# A nanobody against a Lactococcus MmcQ/YjbR family protein

The surface covered by this nanobody belonged to an MmcQ/YjbR family DNA-binding protein from Lactococcus. It comprised two helical stretches and their adjoining loops, with hydrophobic side chains lying among charged ones, most of them acidic. All structures and outcomes described here were computed by structure prediction, and none was measured in an experiment.

Target sequence: MEKQELIDFCLSLGPTYVDYPFKKNDGSTDTTVVRHLKNKKIFALISERPKDKKDPLKEEVDLIIALKQKPELSEELRENFKAIEPAWHVNKTHWNDVYINSDMEDESIQKLISQSYELIRPKK

Starting nanobody sequence: QVQLQESGGGLVQAGGSLRLSCAASGRSLSLYTMGWFRQAPGKEREFVAAVGWGDGSTYYADSVKGRFTISRDNAKNTVFLQMNSLKPEDTAVYYCAGDFLLDLNPDPKAYKYWGKGTQVTVSS

Residues are numbered sequentially along each chain, without an antibody numbering scheme.

In the starting model, the binder's CDR1 lay along one helical stretch: S30 hydrogen-bonded to the target's E76, L31 rested on L73, E76 and L77, and R27 reached N80, F81 and D103. From CDR3, F100 settled against the target's L77, F81, S108 and L112, and L101 against L73. The binder's D99 paired with the target's K111, while its K112 and Y113 met the acidic region around E105. Each variant was made from the best design so far and compared with it.

## 1. K112N

In the K112N variant, predicted binding was weaker than in the starting design. The binder's K112, in CDR3, had formed salt bridges with the target's E105 and E107. Asparagine is shorter and uncharged, and the variant could not be placed reliably on the target. This suggested that the glutamates needed a positive partner, and lysine was retained.

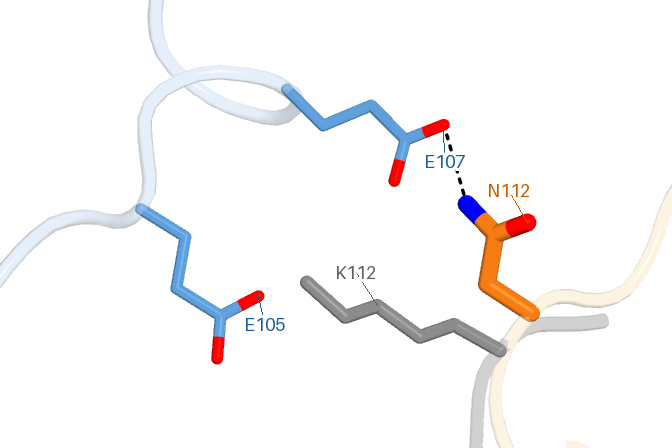
K112N beside the target's E105 and E107, with the old side chain in gray, the new one in orange and target residues in blue. Dashes in these pictures mark polar contacts in a single prediction; the text follows the consensus of the predictions, so the two can differ.

## 2. L31I

As a result of L31I, predicted affinity was essentially neither gained nor lost. The branched isoleucine in CDR1 kept contact with the target's E76 but exchanged L73 and L77 for N80 and F81. Elsewhere, the binder's W53 met L73 and its S28 backbone hydrogen-bonded to N80. The gains and losses apparently balanced, and leucine stayed.

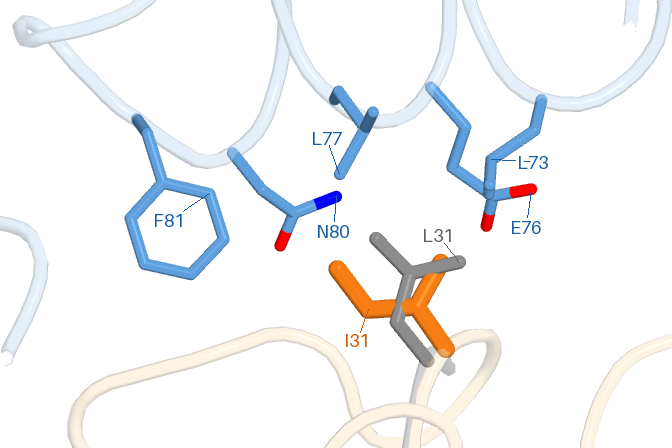
L31I with the target's L73, E76, L77, N80 and F81.

## 3. L31P

With L31P, the binder was predicted to hold the target more tightly. Proline only grazed the target's L73, L77 and N80, giving up leucine's firmer contact. However, the binder's S28 gained a backbone hydrogen bond to N80, W53 reached K70, and L101 reached K111. The compact ring, which restricts the backbone, may have helped the surrounding loops settle. L31P was carried forward.

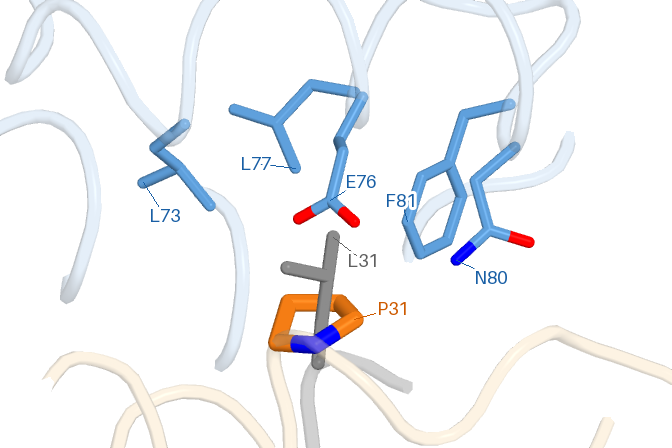
L31P with the target's L73, E76, L77, N80 and F81.

## 4. S30R

Carrying S30R, the modelled complex appeared about as stable as that of the best design so far. Serine in CDR1 had hydrogen-bonded to the target's E76, whereas arginine lay against it without forming a salt bridge. One modest contact seemed to replace another, and the substitution was not kept here.

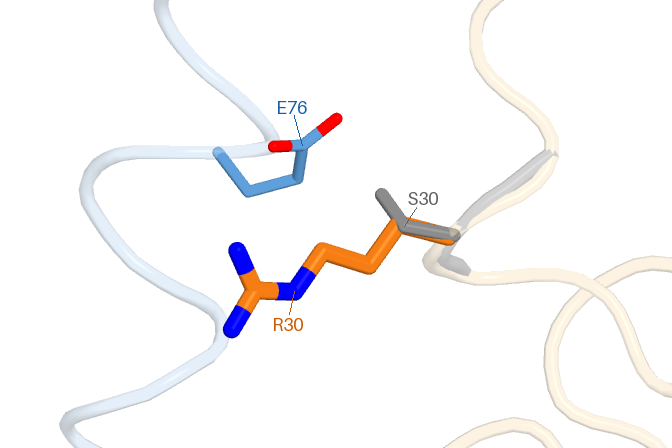
S30R beside the target's E76.

## 5. S28R

Against the target, S28R made for a better predicted binder. This CDR1 position had contributed only a backbone hydrogen bond to the target's N80. Arginine preserved that bond, lay along N80 and formed salt bridges with E76 and E79. A longer side chain able to engage both N80 and the acidic face of the helix probably explained the gain. S28R was carried forward.

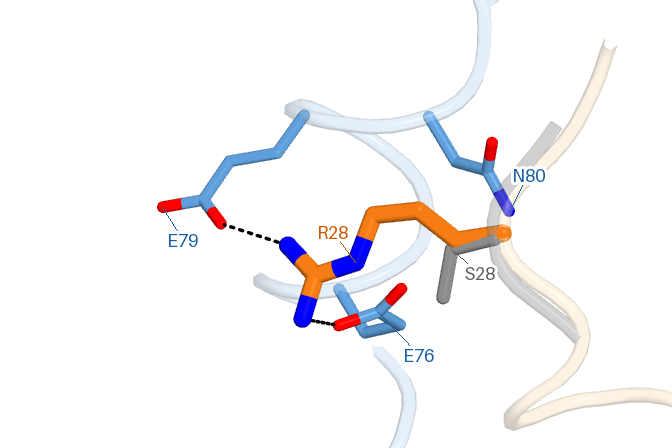
S28R with the target's E76, E79 and N80.

## 6. R28H

When the binder was modified by R28H, its predicted affinity held roughly steady. Histidine lost arginine's salt bridges but hydrogen-bonded to the target's E76, still lay against N80 and kept the backbone bond to it. A full positive charge therefore seemed dispensable if those contacts remained. Arginine stayed in place.

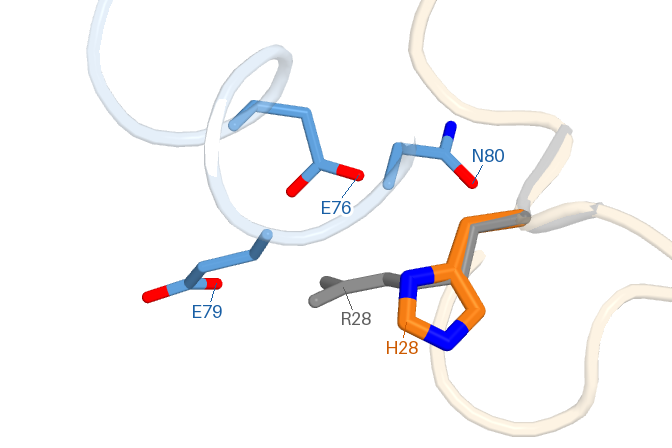
R28H with the target's E76, E79 and N80.

## 7. R28E

In the R28E variant, predicted binding was far weaker than in the best design so far. Of arginine's contacts, only the backbone bond to the target's N80 survived. The binder's R27 also lost its close fit against D103, as did F100 against K111. A carboxylate was probably repelled by the target's E76 and E79, and the substitution was dropped.

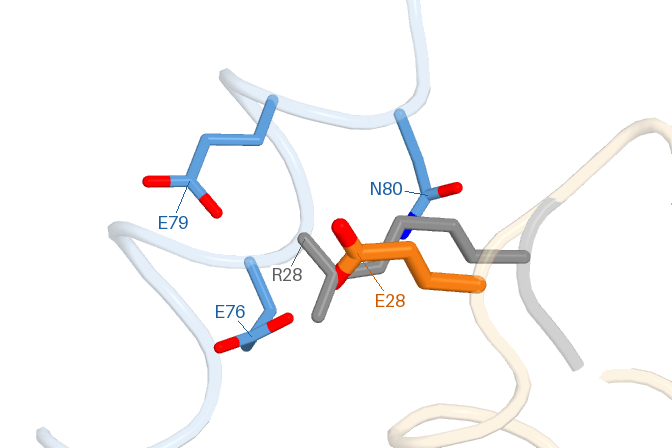
R28E with the target's E76, E79 and N80.

## 8. K112R

As a result of K112R, the binder gained predicted affinity. Arginine kept lysine's salt bridges with the target's E105 and E107, leaned on E107 instead of E105 and added a hydrogen bond to S108. Its broad guanidinium group, which donates hydrogen bonds in several directions, probably suited this cluster.

The gain came despite like charges drawing close, the binder's R112 to the target's K111 and its D99 to E107, and despite F100 losing side-chain contact with K111. K112R was carried forward.

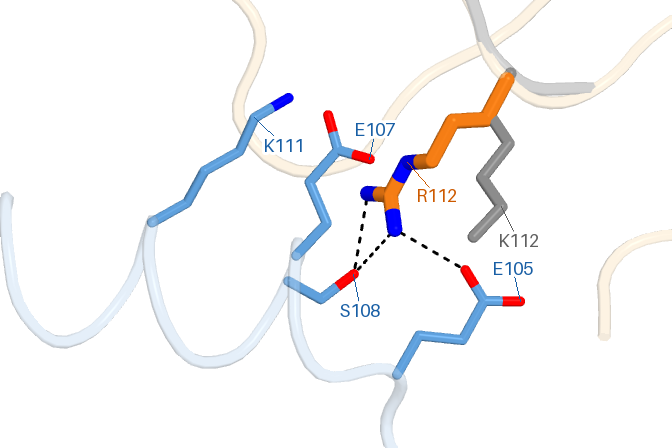
K112R with the target's E105, E107, S108 and K111.

## 9. P31K

With P31K, the binder was predicted to hold the target much more loosely. Lysine pressed against the target's L73 and E76, which proline had only brushed, but formed no salt bridge. Meanwhile, the binder's W53 lost K70 and its L101 lost L73. A long, charged side chain beside the hydrophobic patch may have displaced these neighbors. Proline was retained.

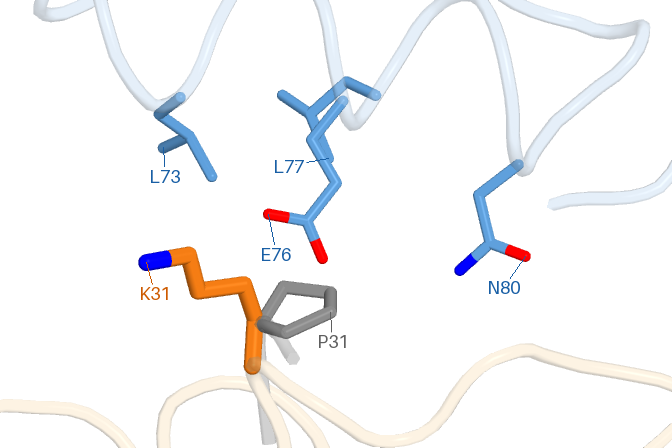
P31K with the target's L73, E76, L77 and N80.

## 10. R28T/Y32H

Carrying R28T/Y32H, the modelled complex appeared far less stable than that of the best design so far. Threonine touched and hydrogen-bonded to the target's N80 but lacked arginine's salt bridge to E76. Further along CDR1, tyrosine had lightly contacted N80 and F81, whereas histidine made no lasting contact. Either loss could have mattered, and their effects could not be separated. Neither substitution was kept.

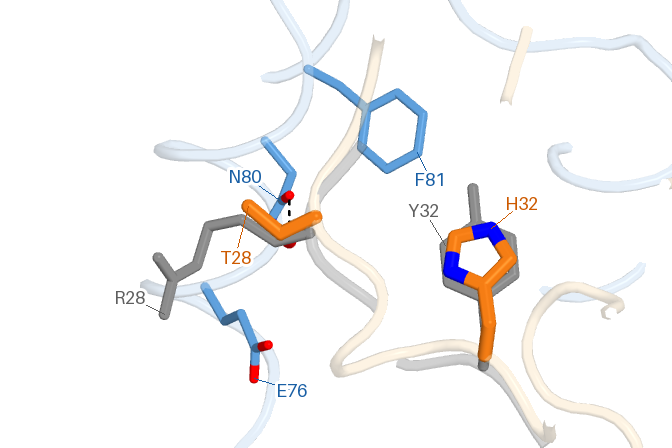
R28T/Y32H with the target's E76, N80 and F81.

## 11. S30R/G54N

Against the target, S30R/G54N made for a better predicted binder. R30 again replaced serine's hydrogen bond by lying against the target's E76. In CDR2, where glycine had made no persistent contact, N54 skimmed K70 and E72. The binder's P31 also settled onto E76, and its W53 onto L73.

S30R alone had been neutral in an earlier design, but G54N was never tried alone, so the gain could be assigned only to the pair. Both were carried forward.

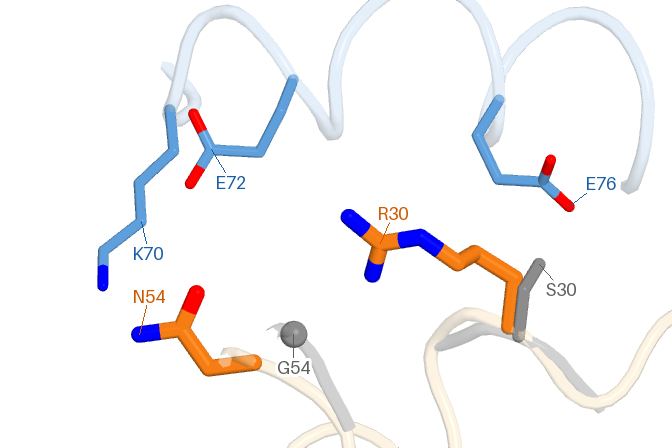
S30R/G54N with the target's K70, E72 and E76.

## 12. R30I

When the binder was modified by R30I, its predicted affinity fell. Isoleucine rested on the target's E76 as arginine had, although the neighboring P31 lost its hold there. The contacts explained little of the decline. A purely hydrophobic side chain may have suited this acidic edge less well than serine or arginine, and R30 stayed.

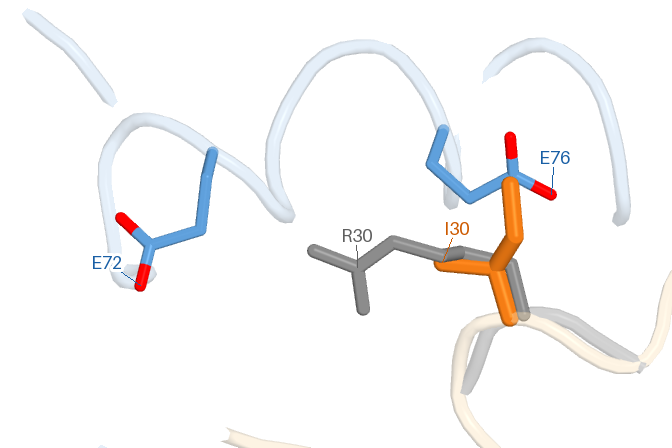
R30I with the target's E72 and E76.

## 13. Y113W

In the Y113W variant, predicted binding was about as strong as in the best design so far. Tyrosine in CDR3 had hydrogen-bonded to the target's E105, while tryptophan laid its larger ring against it. The binder's R28 gained closer contact with E76, but P31 lost it, and R112 lost its salt bridge to E105. The exchange appeared even, and tyrosine was retained.

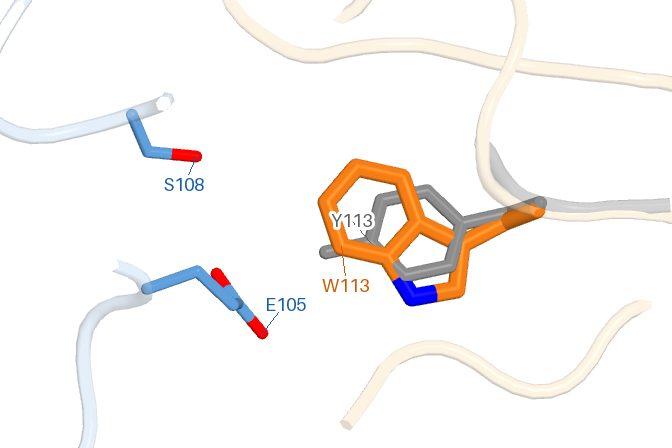
Y113W with the target's E105 and S108.

## 14. R28S

As a result of R28S, predicted affinity was lost. The restored serine hydrogen-bonded to the target's E76 and kept the backbone bond to N80, but formed no salt bridges and no longer lay along N80. The binder's R27 fitted less closely against D103, and P31 against E76. Since histidine had been tolerated, side-chain bulk against N80 probably mattered alongside the bond to E76. Arginine stayed.

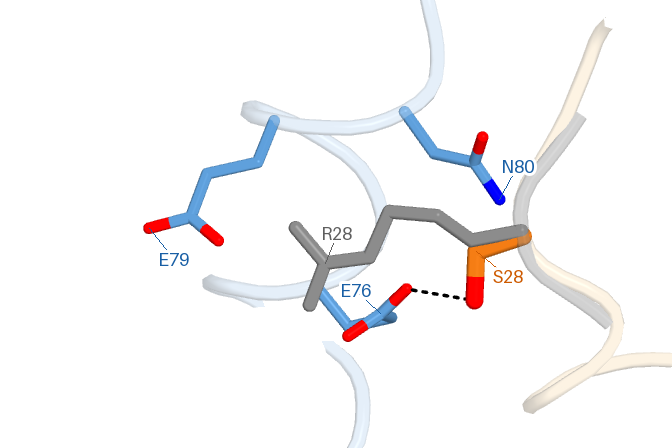
R28S with the target's E76, E79 and N80.

## 15. L101R

With L101R, the binder was predicted to hold the target far more loosely. Leucine in CDR3 had nestled against the target's L73, K111 and L112, and with arginine no dependable arrangement of the complex emerged. A positive charge was probably hard to accommodate among leucines and beside a lysine. L101 was retained.

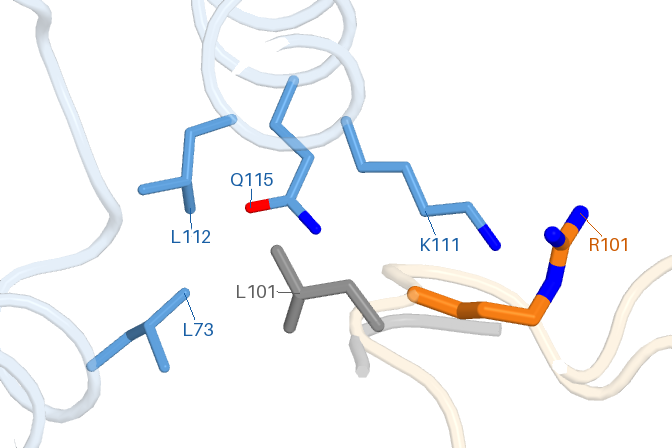
L101R with the target's L73, K111, L112 and Q115.

## 16. R27V

Carrying R27V, the modelled complex appeared much less stable than that of the best design so far. Arginine in CDR1 had hydrogen-bonded to the backbone of the target's N80 and D103, lain against F81 and D103, and formed a salt bridge with D103. Valine merely rested on N80, and the binder's R28 and P31 also lost contacts.

New contacts from the binder's N54 to K70, and from F100 to M104 and K111, apparently could not replace this network. The substitution was dropped.

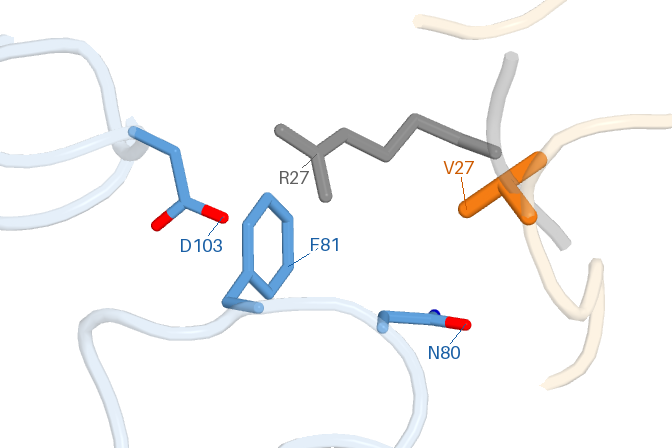
R27V with the target's N80, F81 and D103.

## 17. R27L

Against the target, R27L made for a far worse predicted binder. Leucine, though longer than valine, only brushed the target's N80. The binder's R30 gained a salt bridge to E72 and contact with L73, and N54 bonded to K70, but P31 lost E76 and R112 lost E107. Hydrophobic bulk seemed no replacement for arginine's charge and hydrogen bonds, and R27 stayed.

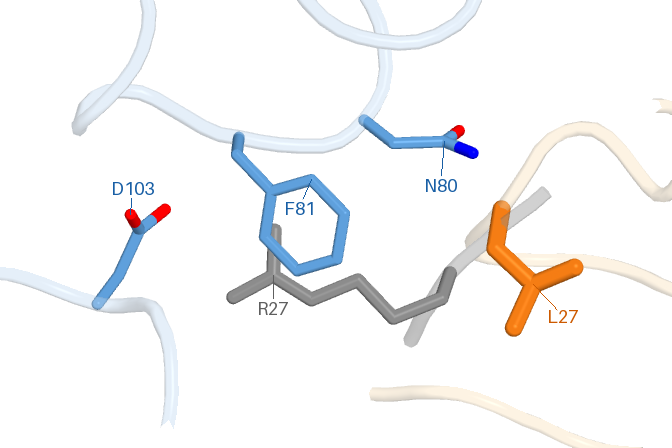
R27L with the target's N80, F81 and D103.

## The final design

The best design overall was variant 11, which carried S28R/S30R/L31P/G54N/K112R. It was predicted to bind far better than the starting nanobody, and its interface was modelled with confidence.

Final nanobody sequence: QVQLQESGGGLVQAGGSLRLSCAASGRRLRPYTMGWFRQAPGKEREFVAAVGWNDGSTYYADSVKGRFTISRDNAKNTVFLQMNSLKPEDTAVYYCAGDFLLDLNPDPKAYRYWGKGTQVTVSS

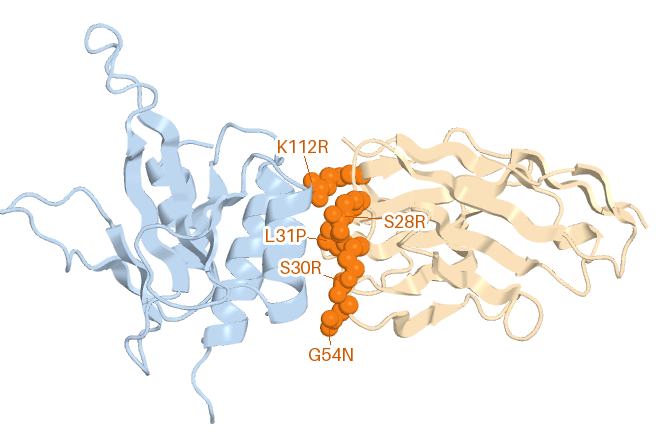
The whole final complex, with the target in pale blue, the binder in pale orange and side chains that differ from the start as orange spheres.

## What the target wanted from a binder

The predictions favored a hydrophobic center with positively charged, hydrogen-bonding residues around it. The binder's F100, which was never varied, and L101 covered the target's L73, L77, F81 and L112, with W53 also resting on L73. At binder position 31, proline was preferred to leucine or isoleucine, despite its own light contact.

Around that center, the predictions favored arginine at binder position 27 for the target's D103 and the nearby backbone, and at 112 for E105, E107 and S108. Position 28 did best with arginine or histidine, each able to engage both E76 and N80. R30 and N54 were favored as a pair, while position 113 accepted tyrosine or tryptophan.

The substitutions to avoid, by these predictions, were an acid or a small serine at 28, aliphatic residues at 27 or 30, asparagine at 112, and the R28T/Y32H pair. Positive charge was favored only in particular places: lysine at 31 and arginine at 101, both beside the target's hydrophobic patch, sharply weakened predicted binding.